Student: The target is acyl carrier protein: MDIFEKVKQIIVDQLGVDEEEVTMETSFEDLNADSLDIVELIMALEEEFELEIPDEDAEKITTVADAVEYIKNRV
The starting antibody Fv is: VH: EVQLVESGGGLVQPGGSLRLSCAASGFTARYYLDTWVRQAPGKGLEWVSYILNLYGLKYYADSVKGRFTISRDNSKNTLYLQMNSLRAEDTAVYYCARLEFLSRRNRKEVWGQGTLVTVSS VL: DIQMTQSPSSLSASVGDRVTITCQASQDNIKRINWYQQKPGKAPKLLIYDISNLQTGVPSRFSGSGSGTDFTFTISSLQPEDIATYYCQQISNNIMTFGQGTKVEIK

Backbone model:
């Protein structure tokens, strides 16, 4: 169970993008995510990894790497 | 049990200002967006503005940009719309609405009953 | 700005008829289309969110579908209580746009 692969699948499902568009360096802006897309993504990450992400932490998650590193430090 | 109640509507002269309030109660979702939507007499719905509680991001229709400001006071659970430089075409019933994100694919939306703003000389 | 062109502007149908209302967006790649019902003197009520998801408590005779620029709202069997004006709404790039509305009446 690779955290990056789980995060990538969530992004693909939520944003409807191709898997090859999603790398550790990819930003959510690069994927044309709007503010509502980001809320849905944060909620999906909370559900998958059984976390609560405080608003101040969610505001700092802007790239795939940000999400992966946040989760790695808390699972 | 969830409720939104608008207030602050009234008669105002062109160029005047007015502040609308929308008091919220009974809501529990961590993520939500609050919206102002207006409806001129006999006309359709027109989006005015929304504020997303995550990031505090604010967005406006072009017709009100620079004149209207959306805000929220979390200690009072109250949404505001500050309306400046009012024009006759701003005459409408103003509704507030809250869209709650209950899960990633589950939404619930509640509307207030509206408050009338009349801009007339 | 994305414009939403709703058709028809009004319609009359008999109880039990299938009613179809369409919205066409001026740009493609629309992700979120909502459908609202508004009865005279009342606030709008959300019926369908995100193209096809039925809001809890809304009768199953209401449905939504579509993709690209073309979106459809359907009442499978019109009931007397469905007399209302119906609006589509798109949400894209942090901007919301309503269609102009469709008034539904019973013959």
């Amino acid at each position: 169970m690779d955290i990056f692969e789980k995060v990538k699948q969530i992004i693909v499902d939520q944003l409807g993008v191709d898997e090859e568009e999603v790398t550790m360096e990819t930003s959510f802006e690069d994927l044309n995510a709007d503010s509502l897309d980001i809320v849905e993504l944060i909620m999906a990450l909370e559900e998958e990894f059984e976390l609560e992400i405080p608003d101040e932490d969610a505001e700092k998650i802007t790239t795939v790497a940000d999400a992966v590193e946040y989760i790695k430090n808390r699972v | 049990e969830v409720q939104l109640v608008e207030s602050g509507g009234g008669l105002v002269q062109p160029g005047g200002s007015l502040r609308l309030s929308c008091a919220a109660s009974g809501f529990t979702a961590r993520y939500y967006l609050d919206t102002w939507v207006r409806q001129a007499p006999g006309k359709g719905l027109e989006w005015v503005s929304y504020i997303l509680n995550l990031y505090g991001l604010k967005y406006y229709a072009d017709s009100v940009k620079g004149r209207f400001t959306i805000s929220r006071d979390n200690s009072k659970n109250t949404l505001y719309l500050q309306m400046n430089s009012l024009r006759a075409e701003d005459t409408a019933v103003y509704y507030c609405a809250r869209l709650e994100f209950l899960s990633r694919r589950n939404r619930k939306e509640v509307w207030g009953q509206g408050t009338l703003v009349t801009v007339s000389s | 700005d994305i414009q939403m062109t709703q058709s028809p502007s009004s319609l009359s149908a008999s109880v039990g008829d299938r009613v179809t209302i369409t919205c066409q967006a001026s740009q493609d790649n629309i992700k979120r289309i909502n459908w609202y019902q508004q009865k005279p003197g009342k606030a709008p009520k959300l019926l369908i969110y995100d193209i096809s998801n039925l809001q809890t408590g809304v009768p199953s005779r209401f449905s939504g579908s579509g993709s690209g620029t073309d979106f459809t709202f359907t009442i499978s069997s019109l009931q007397p209580e469905d007399i209302a004006t119906y609006y589509c709404q798109q949400i894209s790039n942090n901007i919301m746009t309503f269609g102009q509305g469709t008034k539904v009446e019973i013959k």
How does it sit?

Tutor: All structures and outcomes here are computed estimates, not measurements. H: and L: mark the heavy and light chains, each numbered sequentially; unprefixed residues are the target's. H:Tyr31, H:Leu33, H:Leu52 and H:Phe101 cover a hydrophobic helical patch around Leu36, Val39 and Met43. Nearby, H:Arg30, H:Arg107, L:Lys31 and L:Arg32 form salt bridges with acidic residues.

Student: With that as the template, how does L:I91N fare?

Tutor: It is predicted to fare better and becomes the template. Either side chain only grazes Leu36 from CDR-L3, so the benefit may be indirect. L:Lys31 gains contacts with Asn32 and Asp34, and the L:Asn93 backbone hydrogen-bonds to Asp34, although L:Arg32 loses its Glu40 bridge.

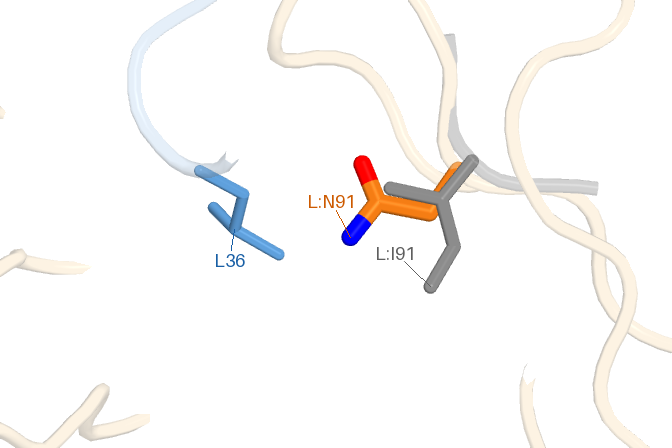
L:I91N beside Leu36, with the old side chain gray, the new one orange and target residues blue. Here and below, any dashes link polar atoms that lie close in one sampled model; the text counts only contacts that most of the models share.

Student: What happens to binding with H:R30K/H:R104G/H:R107K?

Tutor: It likely goes up, and this candidate becomes the template. The lysines keep the bridges to Glu46 and Glu40, though H:Lys30 in CDR-H1 gives up Glu52. In CDR-H3, H:Gly104 sheds side-chain packing but retains the backbone hydrogen bond to Glu47. H:Tyr31, H:Leu54 and H:Tyr59 gain contacts. No single swap can be credited.

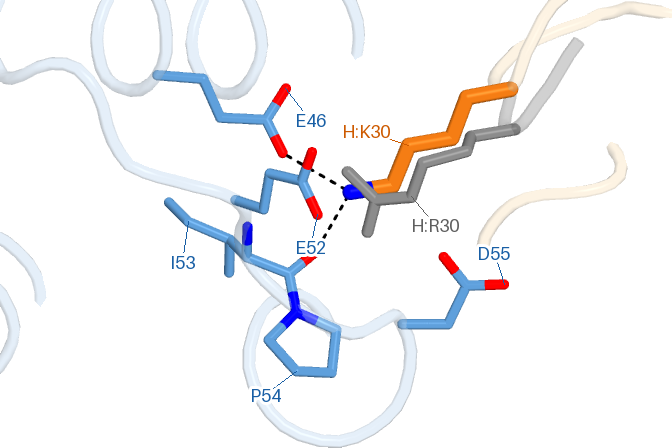
H:R30K with Glu46, Glu52 and Ile53.

Student: What is the net effect of H:F101M?

Tutor: No net effect is predicted. This CDR-H3 methionine still covers Leu36, Val39 and Met43, suggesting that a flexible hydrophobic chain can replace the ring. Its Glu40 contact goes, and H:Leu33 and H:Tyr50 leave Leu36. The template stays.

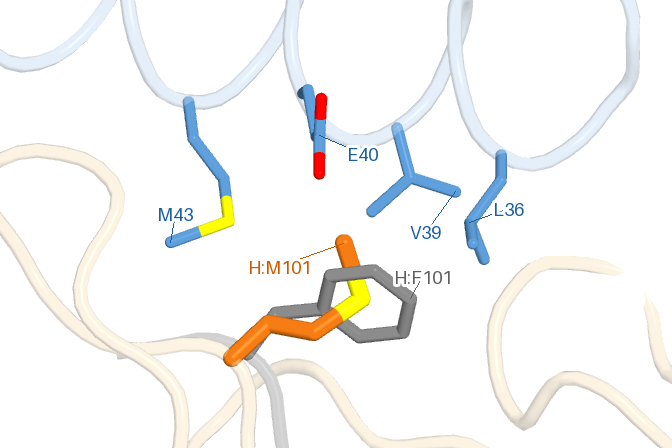
H:F101M with Leu36, Val39, Glu40 and Met43.

Student: What outcome is expected for H:S103N?

Tutor: Probably unchanged binding, so the serine stays. It only skims Met43 and Glu47 from CDR-H3, and asparagine skims just Met43. Neither polar side chain seems to contribute much.

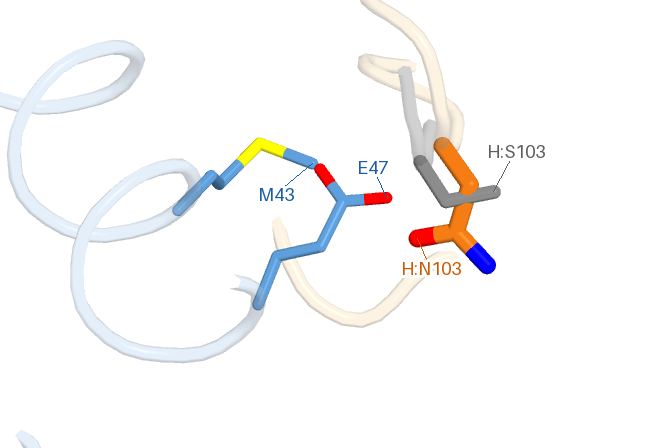
H:S103N near Met43 and Glu47.

Student: How does H:L33G/H:L102I/L:S92A compare with the template?

Tutor: It is predicted to fare worse. Glycine removes the CDR-H1 side chain resting against Leu36, plausibly the main cost, since the other swaps remain marginal to Met43 and Asp34. However, H:Tyr59 also leaves Ser35, and L:Lys31 stops leaning on Asp34.

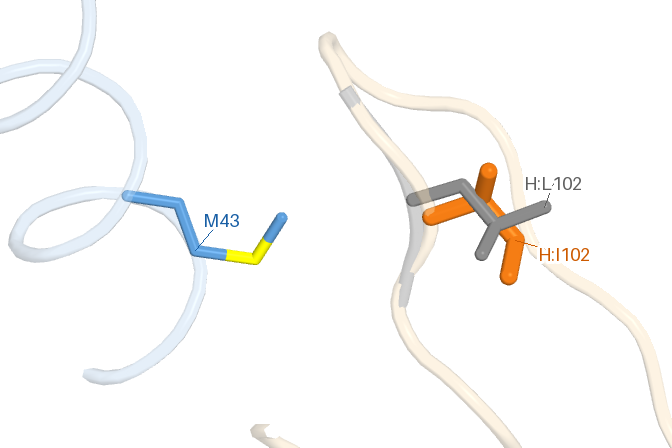
H:L102I near Met43.

Student: What does H:L54F do to binding?

Tutor: Binding likely stays put, as does the template. In CDR-H2, leucine meets Val39 and Asp55, whereas phenylalanine meets Ile38, Val39 and Ala58. The ring finds more hydrophobic surface, but H:Tyr31 loses its packing against Glu46, perhaps offsetting that.

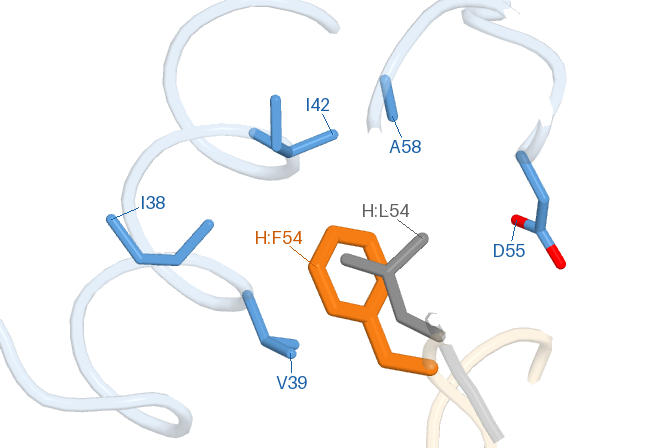
H:L54F with Ile38, Val39, Asp55 and Ala58.

Student: What is the net effect of H:Y31V/H:L52F/L:R32D?

Tutor: A large predicted loss, with a shifted pose. H:Tyr31 spans Val39, Met43 and Glu46, hydrogen-bonding to the last; valine reaches only Met43. H:Phe52 trades Ser35 for Leu36. In CDR-L1, aspartate replaces bridges to Asp34 and Asp37 with likely repulsion from Asp37 and Glu40. H:Lys30 also loses Glu46. The blame cannot be apportioned.

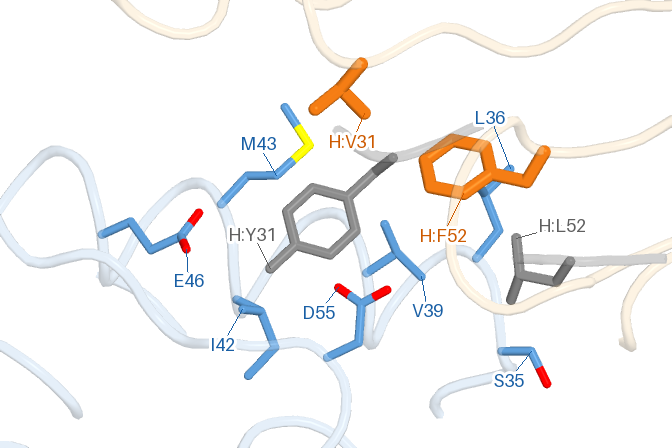
H:Y31V/H:L52F with Ser35, Leu36, Val39, Met43 and Glu46.

Student: What should we expect from H:L102M/L:R32E/L:N91S?

Tutor: Probably diminished binding. H:Met102 and L:Ser91 make only glancing contact, like their predecessors. L:Glu32 forfeits the arginine's bridges and puts negative charge near Asp37 and Glu40, making it the likeliest cause. H:Phe101 also loses Leu36.

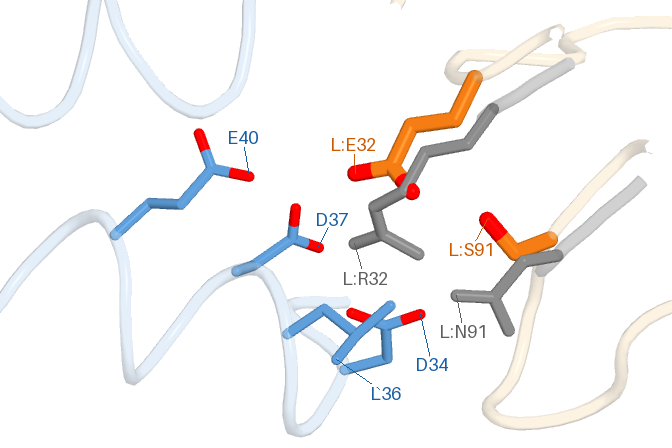
L:R32E/L:N91S with Asp34, Leu36, Asp37 and Glu40.

Student: How does H:G104A fare?

Tutor: About equally in the prediction, so glycine stays. The added methyl meets Met43 and Ala44, and the backbone bond to Glu47 survives. H:Tyr31 loses Glu46 and H:Leu54 loses Asp55, which may cancel the new packing.

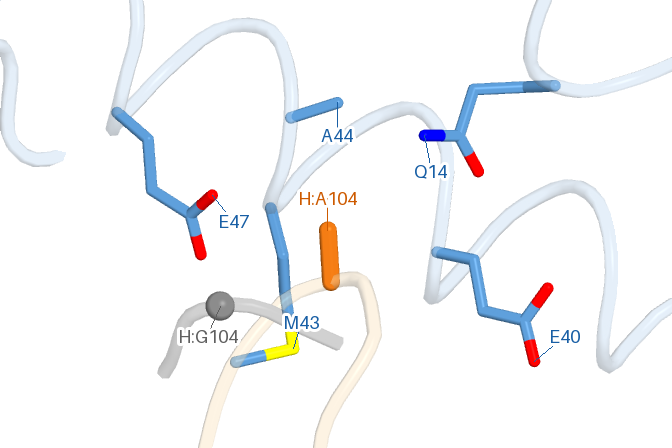
H:G104A with Met43, Ala44 and Glu47, the old binder laid onto the new pose.

Student: What happens with H:F101L/H:S103D/L:R32S?

Tutor: Binding likely goes down. H:Leu101 keeps only Met43 of the ring's partners, H:Asp103 sits near the similarly charged Glu47, and L:Ser32 has no lasting contact. Reduced hydrophobic cover and poorer charge matching could both contribute.

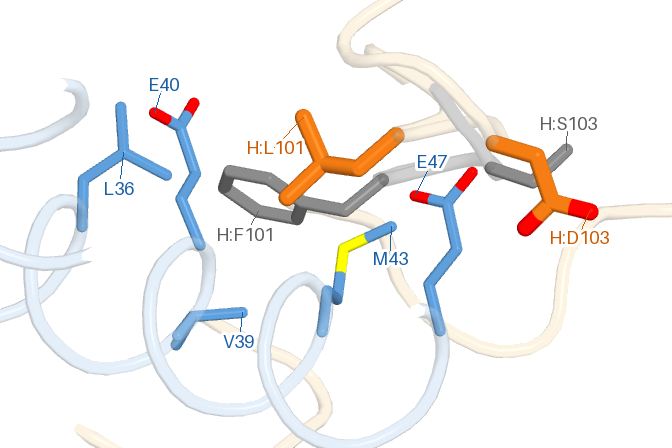
H:F101L/H:S103D with Leu36, Val39, Glu40, Met43 and Glu47.

Student: What is the net effect of H:Y50W/H:Y59L/H:S103D?

Tutor: None is predicted, and the template stands. The CDR-H2 swaps give up Leu36 and Ser35 respectively, and bonds to Glu46 and Glu47 disappear, while H:Leu52 picks up Leu36. H:Asp103 merely brushes Met43 here. The contacts don't explain why so much loss is tolerated.

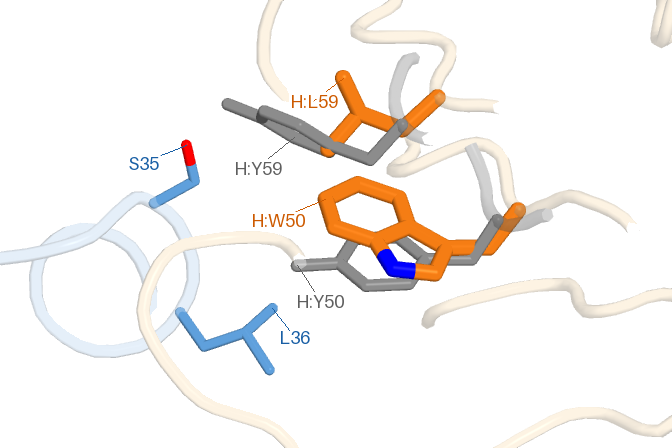
H:Y50W/H:Y59L near Ser35 and Leu36.

Student: What is the expected outcome of H:Y55Q/H:G104R/L:S92G?

Tutor: Probably unchanged binding, so nothing carries forward. In CDR-H2, H:Gln55 gives up the tyrosine's contacts with Ile38 and Ala58, keeps Glu59 and makes a backbone hydrogen bond to Asp55. H:Arg104 adds Ala44, and L:Gly92 remains peripheral. The aromatic ring appears dispensable in this combination.

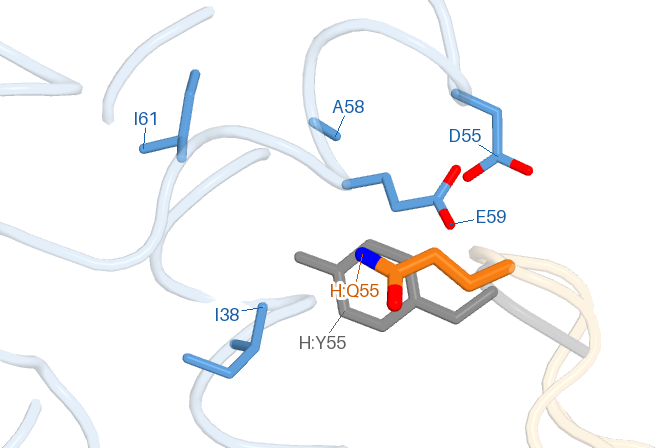
H:Y55Q with Ile38, Asp55, Ala58 and Glu59.

Student: How does H:L33M/H:Y55L/H:L57P compare?

Tutor: It is predicted to fare better and becomes the template. H:Met33 keeps Leu36, H:Leu55 lies against Asp55 and Glu59 without the tyrosine's bond to Ala58, and H:Pro57 only brushes Ser35, as leucine does. H:Leu52 gains Leu36 and H:Leu54 trades Asp55 for Ile42. Proline may stiffen CDR-H2 and help this hydrophobic fit, but no swap is isolated.

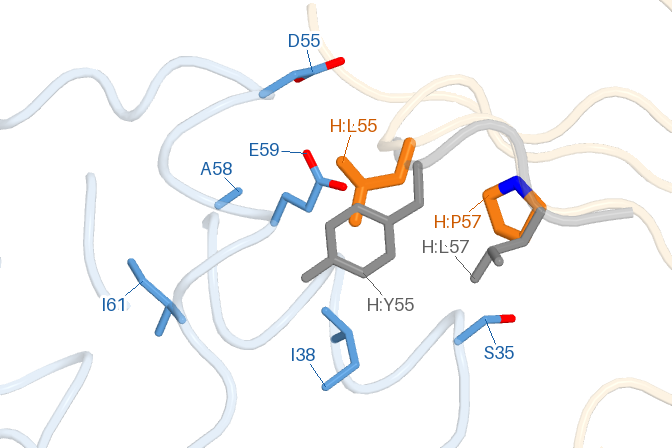
H:Y55L/H:L57P with Ser35, Asp55, Ala58 and Glu59.

Student: What happens to binding with H:Y31E/H:P57G/H:G104Y?

Tutor: It likely drops sharply. H:Glu31 keeps Met43 but loses Val39 and Glu46, and brings negative charge to an acidic target. H:Gly57 leaves Ser35 and may loosen its loop. H:Tyr104 loses the backbone bond to Glu47 and only grazes Asp13. Any of these could matter.

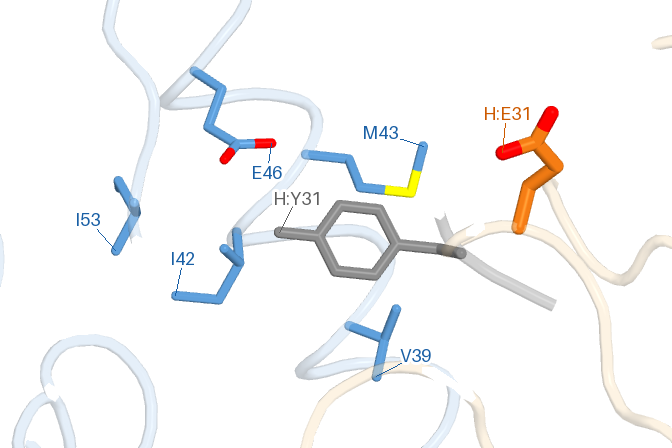
H:Y31E with Val39, Met43 and Glu46.

Student: What is the net effect of H:L52Y/H:S103E/H:G104Q?

Tutor: A large predicted loss. H:Tyr52 keeps the leucine's partners and adds a hydrogen bond to the Leu36 backbone, yet H:Met33 and H:Tyr50 both lose Leu36, suggesting that the ring crowds them. H:Glu103 brings an acid to the edge of Glu47, while H:Gln104 preserves the backbone bond. Their shares are unresolved.

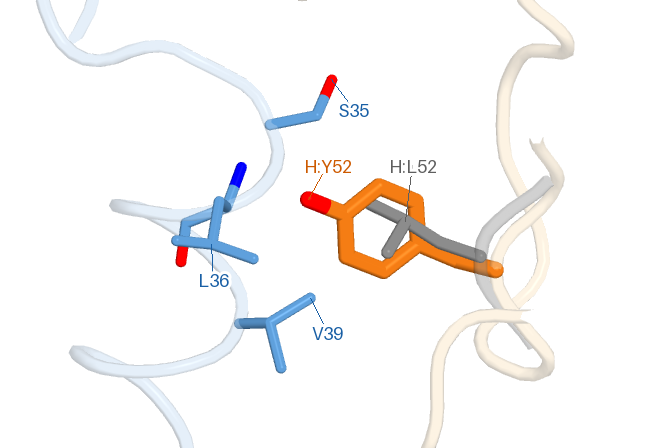
H:L52Y with Ser35, Leu36 and Val39.

Student: Which design is best overall?

Tutor: The one carrying L:I91N, H:R30K/H:R104G/H:R107K and H:L33M/H:Y55L/H:L57P. It is predicted to bind far better than the start, with a confidently modelled interface.
Its sequence is: VH: EVQLVESGGGLVQPGGSLRLSCAASGFTAKYYMDTWVRQAPGKGLEWVSYILNLLGPKYYADSVKGRFTISRDNSKNTLYLQMNSLRAEDTAVYYCARLEFLSGRNKKEVWGQGTLVTVSS VL: DIQMTQSPSSLSASVGDRVTITCQASQDNIKRINWYQQKPGKAPKLLIYDISNLQTGVPSRFSGSGSGTDFTFTISSLQPEDIATYYCQQNSNNIMTFGQGTKVEIK

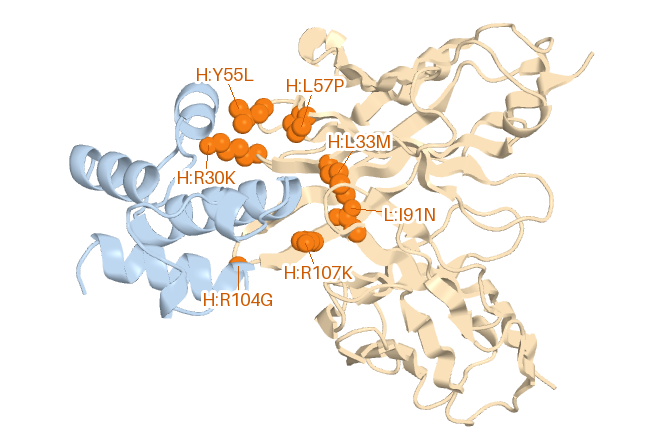
The whole final complex, with the target pale blue, the binder pale orange and side chains that differ from the start as orange spheres.

Student: What does this target want from a binder?

Tutor: The predictions favor hydrophobic cover over Leu36, Val39, Ile42 and Met43, ringed by positive charge. That means tyrosine at H:31, which also bonds to Glu46, methionine or leucine at H:33, leucine at H:52, leucine or phenylalanine at H:54, and phenylalanine or methionine at H:101. Around these, H:Lys30 pairs with Glu46, H:Lys107 with Glu40, L:Lys31 with Asp37, and L:Arg32 with Asp34 and Asp37. They also favor asparagine at L:91, with its loop hydrogen-bonding to Asp34 and Ser35, and accept several side chains at H:55, H:103 and H:104.

They argue against replacing L:Arg32, especially with an acid, replacing H:Tyr31, stripping H:33 to glycine or putting an aromatic ring at H:52. Each of those warnings comes from combined swaps, so none is established alone.